The antibody in this lesson covers a mixed surface on L-rhamnose mutarotase from Actinomycetes: nonpolar side chains from strands, helices and loops, bordered by charged residues. All structures and binding effects here are computational estimates, and only experiments could confirm them.

The target sequence is: MTRYCFQLQVRPDRIDEYVEAHAAVWPDMVAALADTGWHNYSLFLRRDGLLIGYVESDDLAAAQRAMAATEVNERWQAAMGGFFEDLDVPPDEGFLLLDEVFHLEDQLPATHPASTRSTPSSTSRTKDPS

The starting antibody Fv is: VH: QVQLVESGGGVVQPGRSLRLSCAASGFTFSHYDMHWVRQAPGKGLEWVAVIMQDPSSIYYADSVKGRFTISRDNSKNTLYLQMNSLRAEDTAVYYCARARRLLPFVPGAIDIWGQGTMVTVSS VL: DIQMTQSPSTLSASVGDRVTITCRASQSVGSYLAWYQQKPGKAPKLLIYKASNLRSGVPLRFSGSGSGTEFTLTISSLQPDDFATYYCQQYLGDWTFGQGTKVEIK

Numbering is sequential along each chain, and antibody residues are marked heavy or light. Each candidate is made from the best design so far, the incumbent, and compared with it.

Q: What happens with light L92F, in CDR-L3?

A: The candidate is predicted to bind much more weakly. The leucine rests against target A68 and A69, whereas the phenylalanine version has no reliable modelled placement. A rigid ring may be too bulky so close to this helix. The starting design stays.

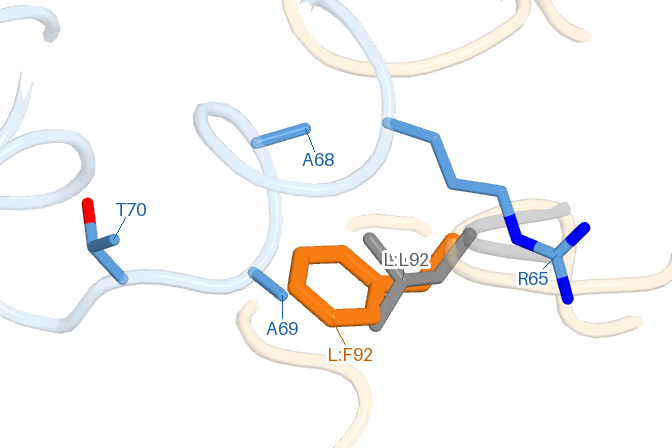
Light L92F, overlaid on the earlier pose near target R65, A68, A69 and T70, with the old side chain gray, the new one orange and target residues blue. Only one of the repeated predictions is pictured each time, with dashes for its possible hydrogen bonds; the text follows the consensus of the predictions, so the two can differ.

Q: How does heavy R101K/L102D/F105G fare, together with light Y32H?

A: Predicted affinity decreases sharply. In the incumbent's CDR-H3, heavy R101 and L102 make backbone hydrogen bonds with target F95, while heavy F105 sits among target M29, L33, W38, Y41 and M67. Light Y32 touches target A68. Glycine would leave that largely nonpolar pocket empty, but with four swaps and no trustworthy pose, we cannot single out a cause. None is kept.

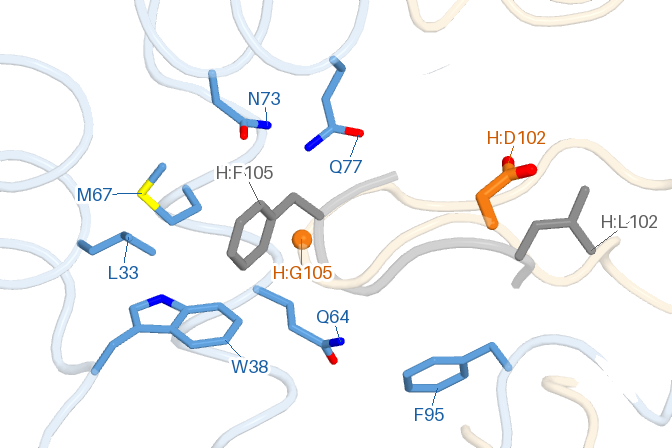
Heavy F105G and L102D, with target L33, W38, M67, N73 and F95.

Q: What about light L33V, in CDR-L1?

A: This swap is predicted to be neutral. Neither side chain keeps a steady contact with the target, so shortening it plausibly matters little. The incumbent stands.

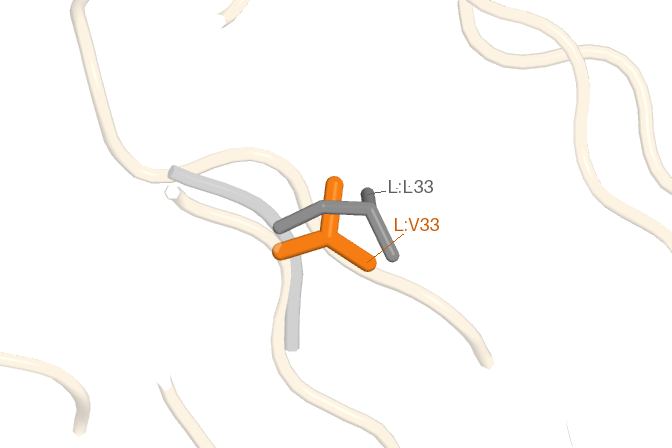
Light L33V, with no target residue near enough to draw.

Q: Suppose we make light G30K, in the same loop?

A: Predicted affinity is essentially unchanged. The glycine only grazes target E74, while lysine lies against target A69 and E74 and forms a salt bridge with E71. Heavy D54 also gains a hydrogen bond to target Y4. The charges are complementary, yet the added contacts bring no clear benefit, and the swap is not adopted.

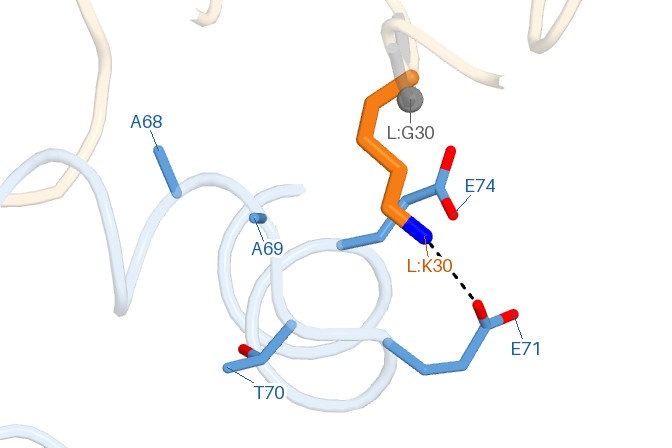
Light G30K, with target A69, E71 and E74.

Q: What follows from heavy R101P/L102P/P104I with light R55Q?

A: The combination is predicted to strengthen binding. Heavy P101 rests on target G94, replacing the arginine's contacts with Q64 and F95. Heavy P102 leaves target D86 and L87 to lie against F95, keeping the backbone hydrogen bond there. Heavy I104 retains target F6, L8 and the bond to Q64, and trades F95 for W38.

In CDR-H2, heavy M52 now meets target A61, and heavy S57 and Y59 hydrogen-bond to target D59. There are losses too: light Q55 gives up the salt bridge with target D88, and heavy R100 loses its bonds to the backbone of target V89, P90 and P91. The prolines may stiffen the loop while isoleucine fills nonpolar space, but no swap is tested alone. All four enter the new incumbent.

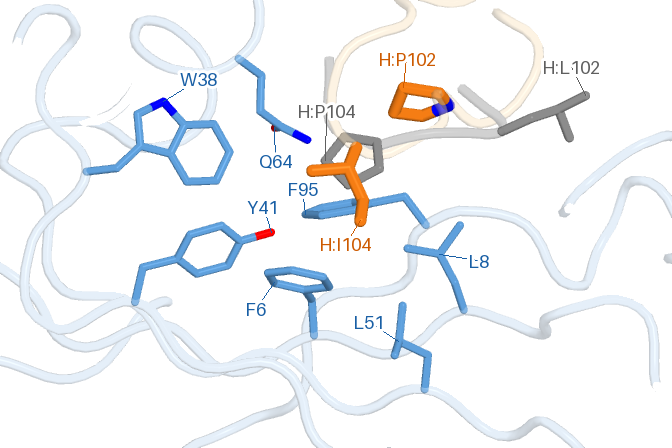
Heavy P104I and L102P, with target F6, L8, W38, Q64 and F95.

Q: What does heavy L103E do, in the middle of CDR-H3?

A: It is predicted to be beneficial. Both leucine and glutamate lie against target F84, so the contacts do not explain the gain. Glutamate's methylene groups can presumably still touch the ring while its charged end finds water. We carry the swap forward.

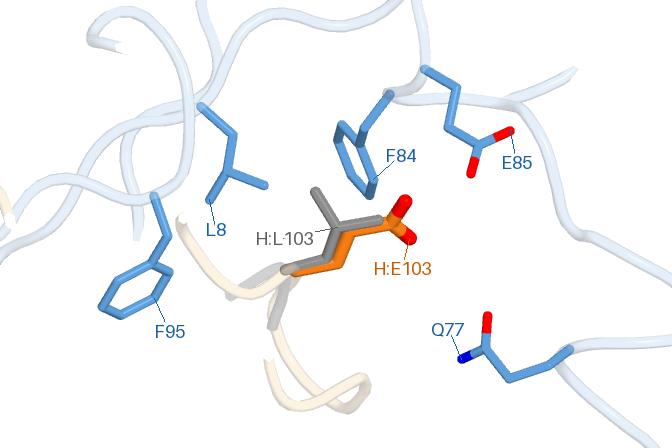
Heavy L103E, with target Q77, F84, E85 and F95.

Q: Where does heavy S57F/Y59D/E103R/F105I take us?

A: Predicted affinity falls steeply, and no dependable pose emerges. Heavy S57 and Y59 both hydrogen-bond to target D59 in the incumbent. Phenylalanine cannot make that bond, and aspartate would bring a like charge. The candidate also reverses the charge beside target F84 and removes the ring from the pocket around target W38. Any of these could contribute, and the incumbent remains.

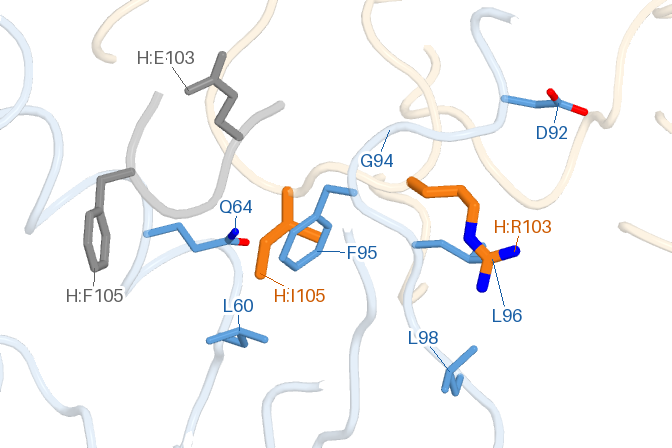
Heavy F105I and E103R, overlaid on the earlier pose, with target Q64, G94, F95 and L96.

Q: And heavy M52D/S57N/P102T/F105I?

A: This set is predicted to be strongly deleterious. It alters the side chains that meet target A61, D59, F95 and the W38 pocket, and the modelled placement is too uncertain to show what replaces those contacts. Putting charged or polar groups at two nonpolar contacts may be costly, as may losing the ring. We discard all four swaps.

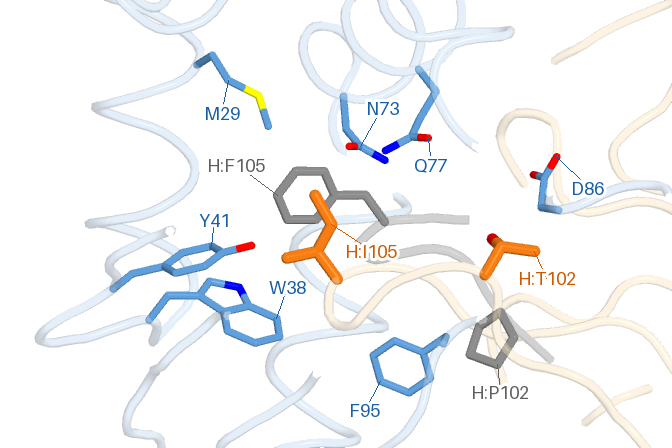
Heavy F105I and P102T, with target M29, W38, N73 and F95.

Q: What does light G30K do in the present incumbent?

A: Here it is predicted to bind more tightly. Where glycine barely reaches target E74, lysine again lies against target A69 and pairs with E71. The remodelled CDR-H3 may position the antibody to profit from that salt bridge, although such similar contacts do not settle why the outcome differs. A swap's value can depend on its background, and this time it is kept.

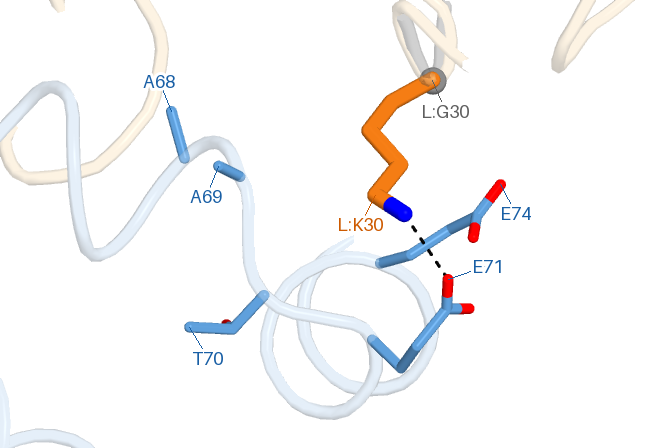
Light G30K, with target A68, A69, E71 and E74.

Q: How about heavy S57I/P101G/F105L with light G93A?

A: These swaps are predicted to weaken binding greatly. The pose shifts, and heavy I57 touches target L60 in place of the serine's bond to D59. Heavy G101 leaves target G94 and only brushes F95, while heavy P102 loses its packing on F95. Heavy L105 keeps target L33, W38 and the bond to N73, but no longer reaches M29 or M67. Light A93 lacks the glycine's backbone bond to target R65.

New contacts, from heavy Q53 to target L97 and heavy Y59 to target A61 and R65, apparently cannot compensate. The blame cannot be divided among the swaps, and we keep the incumbent.

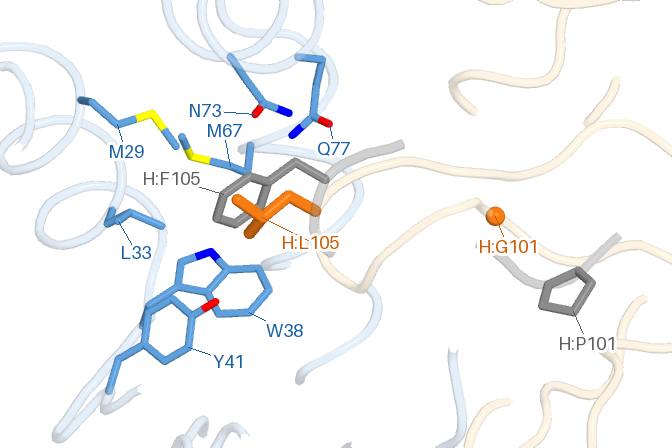
Heavy F105L and P101G, with target M29, L33, W38, M67 and N73.

Q: What happens with heavy F105V alone?

A: Predicted affinity decreases by a large margin. Valine still touches target W38, M67 and N73 and keeps the backbone bond to N73, but falls short of M29 and L33. Heavy D54 and Y59 also lose their bonds to target Y4 and D59. Heavy I104 gains target F84, and light K30 adds contacts with target A69 and E71, without rescuing the result.

This candidate isolates the position and suggests that the pocket needs a large side chain to fill it. That fits the glycine, isoleucine and leucine candidates too, though each carried other swaps. Phenylalanine stays.

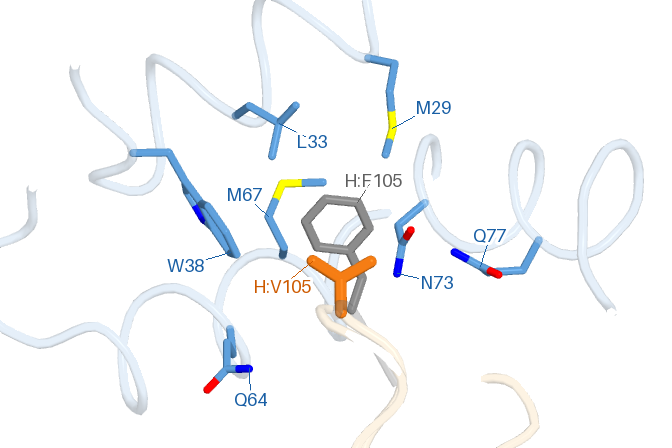
Heavy F105V, with target M29, L33, W38, M67 and N73.

Q: What comes of heavy T28K, in CDR-H1?

A: The predicted effect is neutral. Threonine hardly meets target D92, and lysine settles against it without a salt bridge. Proximity to an opposite charge seems insufficient at this edge, so the swap is left out.

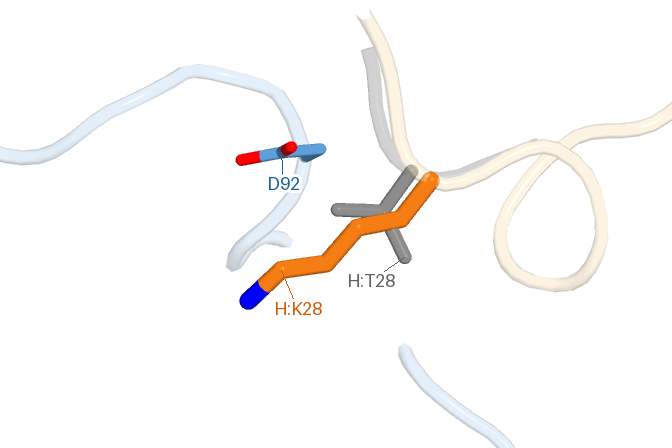
Heavy T28K, with target D92.

Q: And heavy D54N, in CDR-H2?

A: Predicted affinity stays about level. Aspartate hydrogen-bonds to target Y4, whereas asparagine only skims Y4 and L97. That bond therefore appears to contribute little, and the incumbent is unchanged.

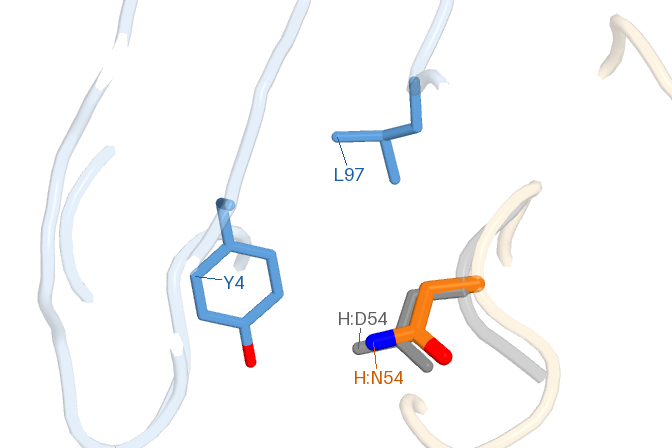
Heavy D54N, with target Y4 and L97.

Q: What about heavy S57G, further along that loop?

A: The candidate is predicted to bind more weakly. Removing the hydroxyl removes the hydrogen bond to target D59, and heavy D54 loses its bond to target Y4. Since the latter looked dispensable, the lost D59 bond or glycine's added flexibility is the likelier cause. Serine is retained.

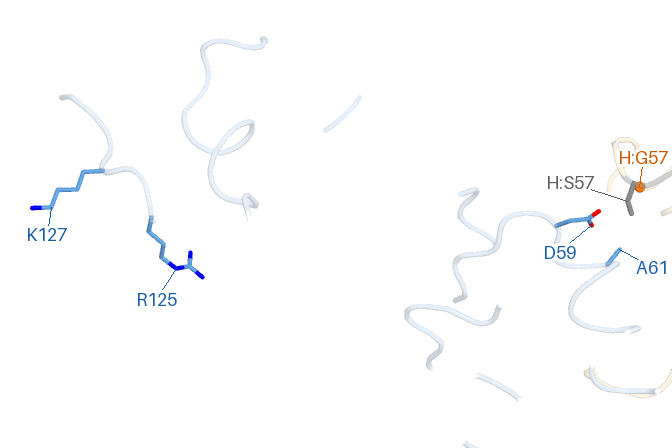
Heavy S57G, with target D59, A61, R125 and K127.

The best design overall carries heavy R101P/L102P/L103E/P104I and light G30K/R55Q. It is predicted to bind far more tightly than the start, with a confidently modelled interface.

Its sequence is: VH: QVQLVESGGGVVQPGRSLRLSCAASGFTFSHYDMHWVRQAPGKGLEWVAVIMQDPSSIYYADSVKGRFTISRDNSKNTLYLQMNSLRAEDTAVYYCARARPPEIFVPGAIDIWGQGTMVTVSS VL: DIQMTQSPSTLSASVGDRVTITCRASQSVKSYLAWYQQKPGKAPKLLIYKASNLQSGVPLRFSGSGSGTEFTLTISSLQPDDFATYYCQQYLGDWTFGQGTKVEIK

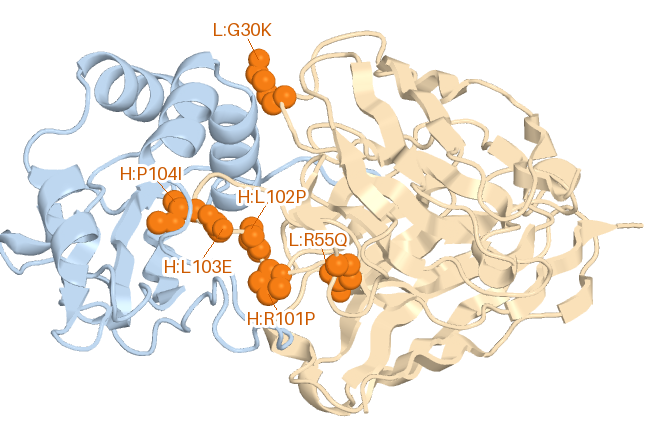
The final complex, with the target pale blue, the antibody pale orange and side chains that differ from the start as orange spheres.

So what does this target want? The predictions favor a large aromatic at heavy 105, filling the pocket of target M29, L33, W38 and M67. Beside it they favor, as a group, isoleucine at heavy 104 against target F6, L8 and W38, and prolines at heavy 101 and 102 along target G94 and F95. Glutamate is preferred to leucine at heavy 103, on target F84, even though it ends up near the like charge of target E85, which pairs with light K50.

Around this core, they favor a small hydrogen-bond donor at heavy 57 for target D59, leucine at light 92 against target A68 and A69, and, with the remodelled CDR-H3, lysine at light 30 for target E71. They argue against shrinking heavy F105, stripping the side chain from heavy S57 or placing a bulky ring at light 92.